Student: What are the two sequences?

Tutor: The target is a dual specificity protein phosphatase from Polyangiaceae, possibly just one domain of it: MPLSLPPNLALPPSLRAALFVPYRLVFYPMIAARRAAAALRPGAAWRTWTTPHILLGGFLFPSDVAVLQDLGIRAVINVSHELVDPVTALRAAGIAYHHVECWDMRAPTLEDCDAGVRFLAACIGRGERVYVHCASGVGRSVVLTACYLAIHDGMPVDEVLGHLQRLRPRIKLRPFQRAFIHEYVAWRRTRDASPSASGSLADSVQGRTREEAR

The starting binder is a nanobody, numbered sequentially along its chain: QVQLVESGGGSVQAGGSLRLSCAASGQGFNIYPMGWFRQAPGKEREGVAALGTSLGRAYYADSVKGRFTVSLDNAKNTVYLQMNSLKPEDTALYYCAAARYIEDYRLRESNVAYWGQGTQVTVSA

Here is the predicted structure of the unmutated complex.
Amino acid sequence: MPLSLPPNLALPPSLRAALFVPYRLVFYPMIAARRAAAALRPGAAWRTWTTPHILLGGFLFPSDVAVLQDLGIRAVINVSHELVDPVTALRAAGIAYHHVECWDMRAPTLEDCDAGVRFLAACIGRGERVYVHCASGVGRSVVLTACYLAIHDGMPVDEVLGHLQRLRPRIKLRPFQRAFIHEYVAWRRTRDASPSASGSLADSVQGRTREEAR
Amino acid sequence: QVQLVESGGGSVQAGGSLRLSCAASGQGFNIYPMGWFRQAPGKEREGVAALGTSLGRAYYADSVKGRFTVSLDNAKNTVYLQMNSLKPEDTALYYCAAARYIEDYRLRESNVAYWGQGTQVTVSA
């Protein structure tokens, strides 16, 4: 078995764990170094308020839970595959948790992105603040945030991205990530035009069908 | 679910001002772009102004740019339409609306999720 294979391949649990340990020994120190470097550089903030409700940033250490609580964060969304958040500590602090499965250098599925956008919308609709993160907060978490803003604020995708880039100069979206955001918005508009969005029998069928399509 | 109640309509002479109010209630109203439509007698309902929720960008029909201002008071959950320099052609039934999204810098009727009942504005010459 190649040791370079991603941990999500269909492997025995013991072999997956063995491959995962060397990966974490390199990856976590690298993330910690990036965060330390960000603390020393002006304009390289680890976390950025993109709206009054949406905090965008990088990896969440267990010690950050108290910081998020002090900032009034009521939910965390992890947009990654490889990162393990301190979920027990988050829940003990009264912070809800949602995971959007997304490999580094890939886009999430449309359905997983939509679930993340709907989770974010529900939190904001309750007046809650949300932390959206990936490893460094410059790619995958920006994708989710941009998808939300493009749908709910009504600004064209390129204007949303320009606005986010101004607020968080560190943002480094790749072409496939930009393309995914456009694809999601078009996909979501098609689904929102569906006449089955009401609270009728169509909603029961739409609920089942939407679950299967996601 | 979201409920919208307009107020502030009435009669005014040309050149005058009115402020329309739209009180929003129900959970989740703050995730919808909100705005105003109007329907003059014998005409199609048209979008007048809209306000994005998260970034606060305002959008206006060309016929009202520079005269009308849309705003939000988060403490009162109320969207306002300040109408200045009113003209007789502004006479219409004005509706508050909450839309699923703003498309191409405008509020489209097909994207409206919730409507108010409307408030009459009459501008006499």

Student: Where does it sit?

Tutor: Mainly on target helices and the G154–P156 loop. The binder's CDR1 meets I124 and H152, CDR2 meets D153, M155, E159 and H163, and CDR3 reaches G154, P156, E159 and R189. All structures and outcomes here are computed, not measured. Each round's substitutions in the binder are judged against the reference, the best design so far.

Student: What does Y105→H do in CDR3?

Tutor: It ranks better and becomes the reference. Tyrosine packs against the target's P156 and E159 and hydrogen-bonds to E159, whereas the smaller histidine only grazes P156. Elsewhere, binder Q27 gains contact with target R126. That might help, but the local contacts don't explain the improvement.

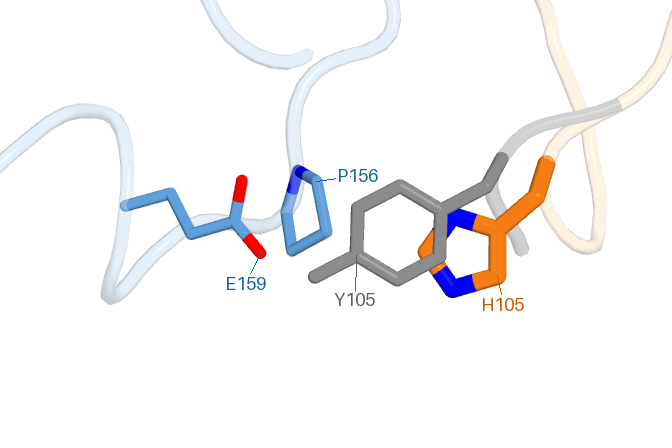
Y105→H near P156 and E159, with the old side chain gray, the new one orange and target residues blue. Each close-up shows one of several predicted models, with close polar atoms joined by dashes; some don't hold up in repeat predictions, and the text doesn't count them.

Student: Next, N30→F + G52→R + R57→H?

Tutor: Far worse, with no reliable pose. In the reference, N30 hydrogen-bonds to the target's I124 backbone, G52 lies close to D153, and R57 forms a salt bridge with E159. Lost polar bonds or added bulk could each be responsible.

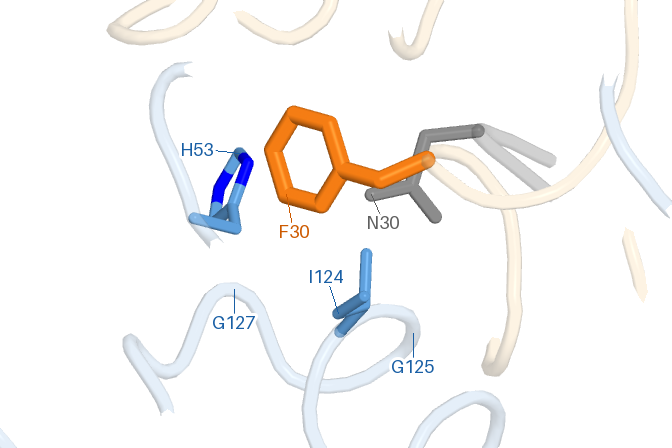
N30→F with target H53, I124, G125 and G127.

Student: How about G28→T + T53→S?

Tutor: The pair ranks far worse, and the model cannot place it confidently. Both original residues bond through their backbones, G28 to target G125 and T53 to D153. Glycine may permit a loop shape that threonine resists, though neither substitution is isolated.

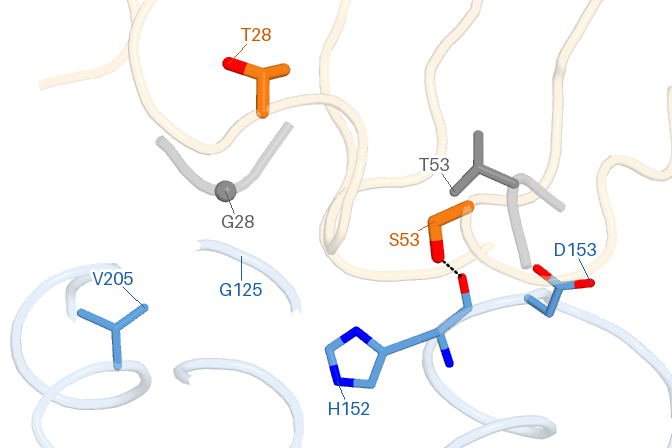
G28→T + T53→S with target G125, H152, D153 and V205.

Student: And G28→A + Y59→F?

Tutor: By the model, it is much less likely to bind, and no dependable pose emerges. Y59 only skims the target's G154–P156 loop. Losing the G28 glycine is common to this round and the previous one, which casts suspicion on it without proof.

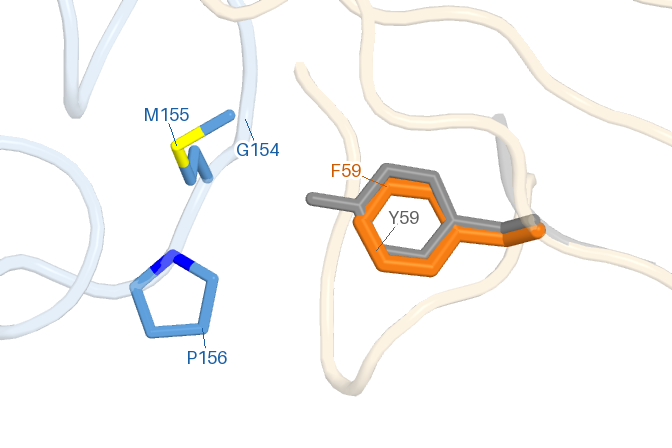
Y59→F laid onto the reference pose, beside target G154, M155 and P156.

Student: What happens with R57→A alone?

Tutor: It ranks about the same, so the reference stands. Arginine's salt bridge to target E159 and its packing on M155 give way to faint contact with D153 and M155, while binder H105 settles against P156. The bridge appears dispensable, perhaps because exposed charges are already well served by water.

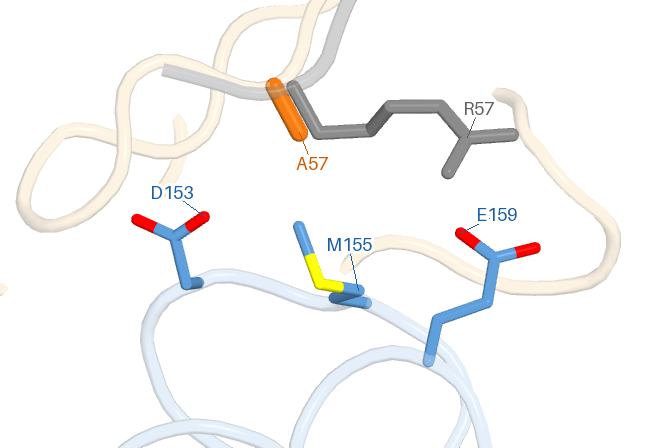
R57→A with target D153, M155 and E159.

Student: What about P33→S + I102→L?

Tutor: That ranks far worse, without a trustworthy pose. P33 rests on target H152, and I102 on G154. Serine would give up proline's rigidity and nonpolar surface, but this round cannot separate the two substitutions.

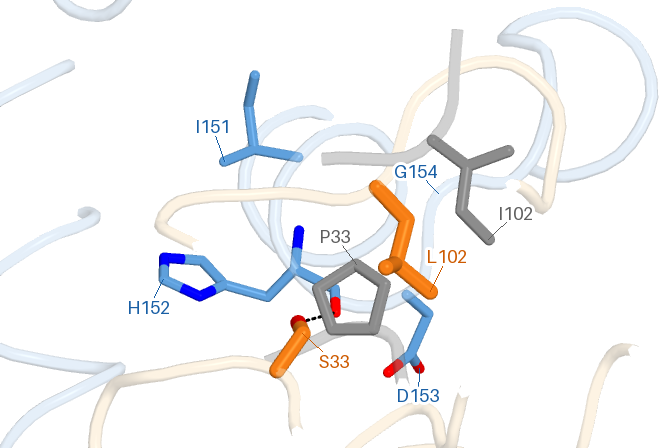
P33→S + I102→L with target I151, H152, D153 and G154.

Student: How does L55→F fare in CDR2?

Tutor: Far worse, and its placement is uncertain. Leucine nestles among the target's L149, D153, M155 and H163, with its backbone bonded to D153. Phenylalanine is also hydrophobic, so the likely problem is fitting a larger, rigid ring there.

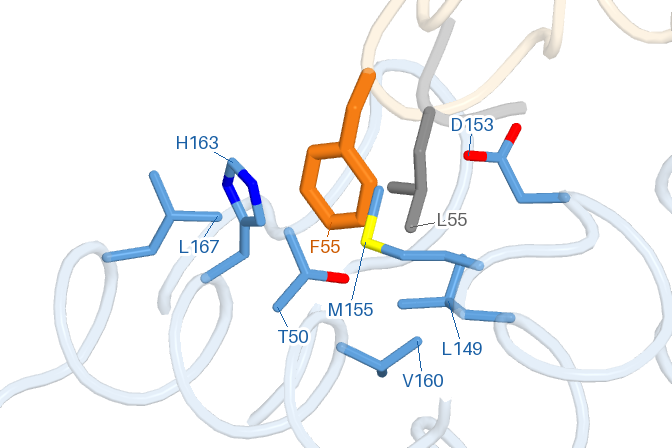
L55→F among target L149, D153, M155 and H163.

Student: Then S54→H + Y101→F + E109→A?

Tutor: This ranks better, and all three carry forward. Serine touches only target D153. Histidine keeps that backbone bond, adds a hydrogen bond to Y148, and packs against Y148, L149 and H152 as well. F101 lies on R189 and D192 as tyrosine does, and position 109 has no steady contact either way. Histidine's reach is the most visible explanation, though it isn't isolated.

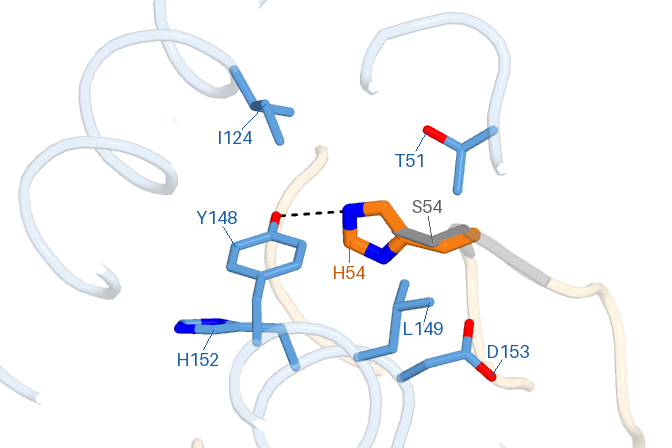
S54→H with target Y148, L149, H152 and D153.

Student: What comes of T53→L + H54→S?

Tutor: A far worse ranking and no convincing pose. Serine is too short for histidine's contacts with target Y148 and L149, and leucine might disturb the backbone bond from position 53 to D153. Either could contribute.

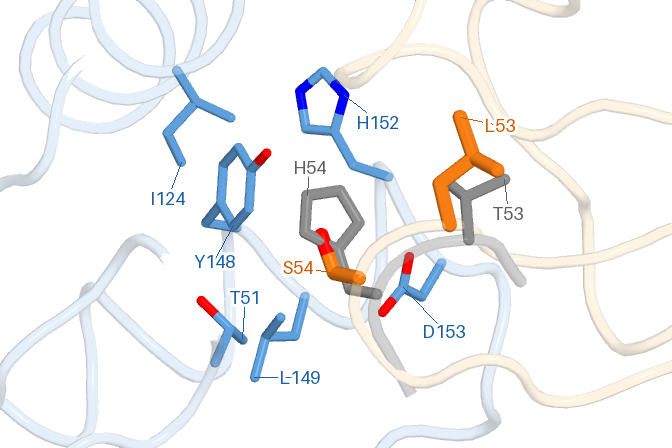
T53→L + H54→S with target Y148, L149, H152 and D153.

Student: And I31→Q in CDR1?

Tutor: The model rates it much less likely to bind. Isoleucine packs on the target's A121, I124 and H152. Glutamine retains the A121 contact and the backbone bond to H152 but loses the other packing, suggesting that this patch needs a nonpolar side chain.

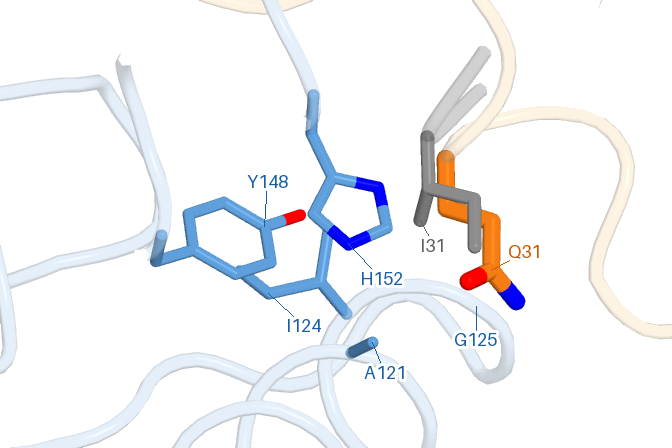
I31→Q with target A121, I124 and H152.

Student: What about I31→E + G52→A + H105→Y?

Tutor: Together they rank far worse, with no pose to trust. Glutamate would bring charge to the patch around target I124, which fits the glutamine result. Still, adding a methyl near D153 and restoring tyrosine near P156 could also matter.

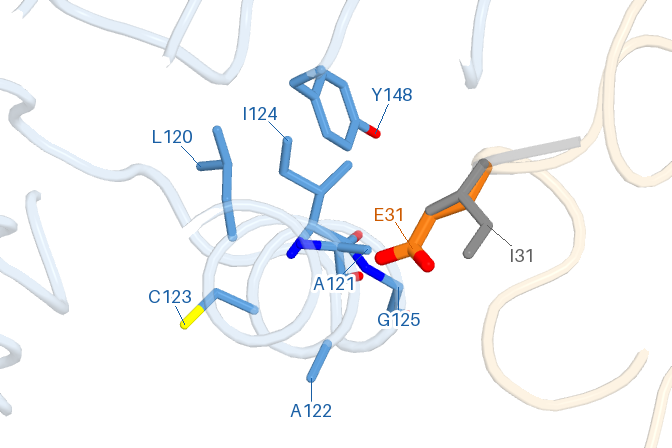
I31→E laid onto the reference pose, beside target A121, I124 and Y148.

Student: How does Y32→F + I102→L do?

Tutor: It ranks better and is the new reference. F32 brushes target H152, as tyrosine does, and now A202 too. L102 keeps isoleucine's packing on G154 and backbone bond to R189, so the contacts say little about why. Leucine's success here points to P33→S as the earlier trouble, although the background has changed.

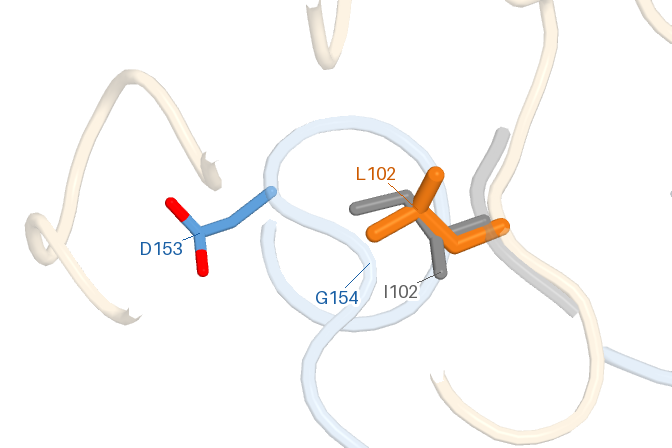
I102→L beside target D153 and G154.

Student: And H105→Y by itself?

Tutor: It ranks worse. Tyrosine keeps the contact with target P156 and regains packing and a hydrogen bond with E159, while binder H54 trades contact with H152 for T51. As in the first round, histidine is favored despite touching less.

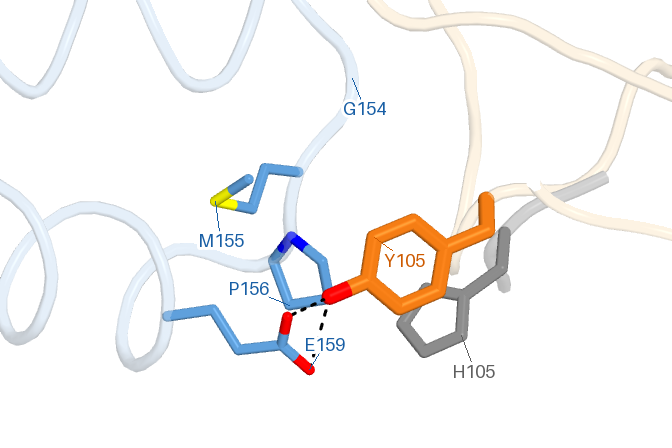
H105→Y with target G154, M155, P156 and E159.

Student: What does H54→S + F101→Y + L102→I give?

Tutor: A design much less likely to bind, by the model. Serine holds only target D153, losing Y148, L149 and H152. Y101 retains the contacts with R189 and D192, while I102 stays on G154 but loses the backbone bond to R189. Position 54 loses most, though the blame cannot be divided.

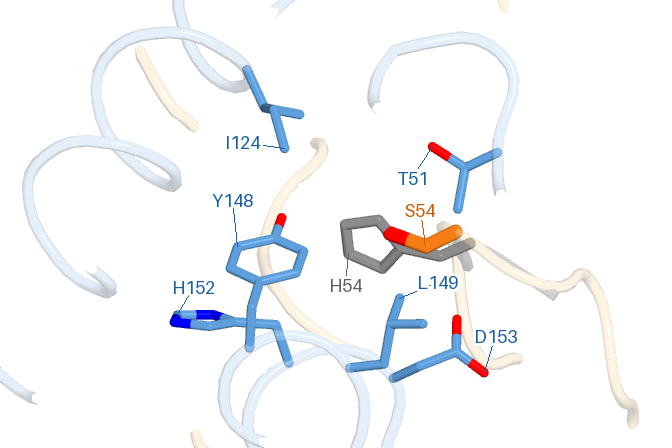
H54→S with target Y148, L149, H152 and D153.

Student: And L102→I alone?

Tutor: Worse. Both the G154 packing and the backbone bond to R189 survive, but the pose shifts. Isoleucine branches nearer the backbone, which may seat the loop less well. This isolates a preference for leucine, and the milder drop suggests that positions 54, 101 or both added to the previous one.

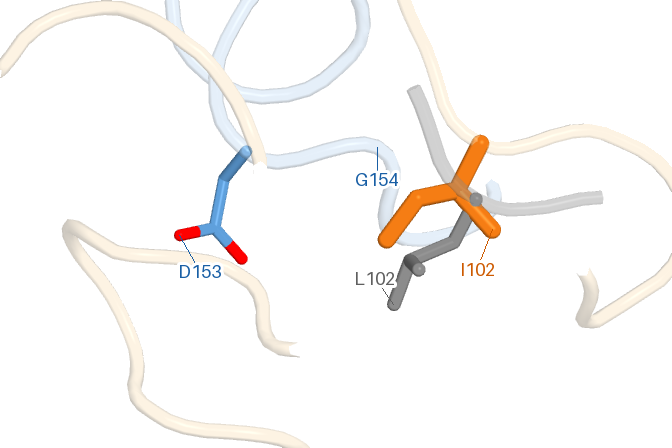
L102→I beside target D153 and G154.

Student: What about G52→A + H54→S + F101→Y?

Tutor: It ranks far worse, in a shifted pose. A52 presses against target D153 and M155, and serine bonds to D153 but gives up Y148, L149 and H152. Y101 loses D192. Binder N30 and P33 gain packing, yet T53 loses its backbone bond to D153 and L55 its packing there. The added methyl may crowd CDR2, though three substitutions are involved.

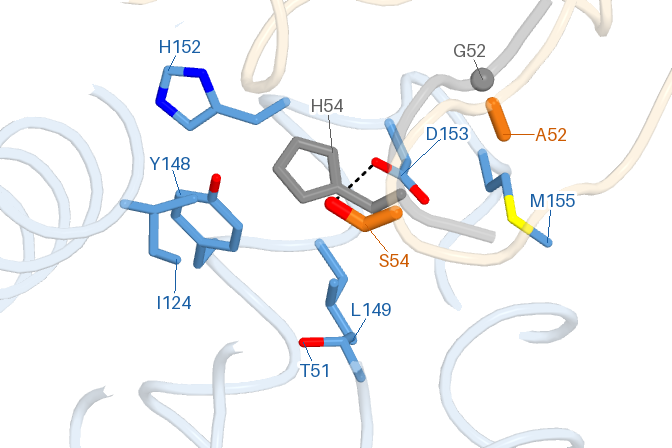
G52→A + H54→S with target Y148, H152, D153 and M155.

Student: And L102→I + H105→Y?

Tutor: The combination ranks worse, as each does separately. I102 keeps its contacts with target G154 and R189, and Y105 adds packing and a hydrogen bond to E159, but the pose moves. Again, reaching E159 brings no evident reward.

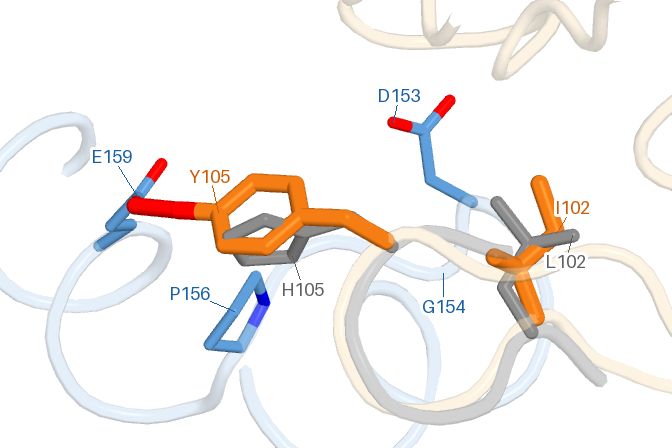
L102→I + H105→Y with target D153, G154, P156 and E159.

Student: Which design is best overall?

Tutor: The one carrying Y32→F + S54→H + Y101→F + I102→L + Y105→H + E109→A. It ranks far better than the start, with moderate confidence in its predicted interface: QVQLVESGGGSVQAGGSLRLSCAASGQGFNIFPMGWFRQAPGKEREGVAALGTHLGRAYYADSVKGRFTVSLDNAKNTVYLQMNSLKPEDTALYYCAAARFLEDHRLRASNVAYWGQGTQVTVSA

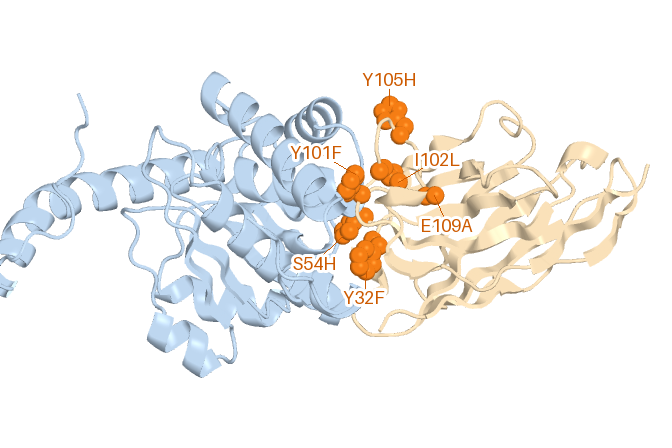
The final complex, with the target pale blue, the binder pale orange and side chains that differ from the start as orange spheres.

Student: So what does this target want from a binder?

Tutor: The predictions favor close-fitting side chains around a set of backbone hydrogen bonds. In CDR1, that means nonpolar I31 against the target's A121 and I124, and probably G28 beside G125 and P33 on H152. In CDR2, the backbone of positions 53 to 55 holds target D153, L55 fits against M155 and H163, and H54 reaches Y148, although its benefit is seen only alongside other substitutions. In CDR3, leucine is preferred at 102 against target G154 and histidine at 105 against P156, with an aromatic ring at 101 lying on R189 and D192.

The predictions argue against polar residues at 31, phenylalanine at 55 and, less certainly, any side chain at 28 or 52. They give little reason to pursue target E159: the salt bridge from R57 is expendable, and the tyrosine that bonds to it from 105 ranks below histidine.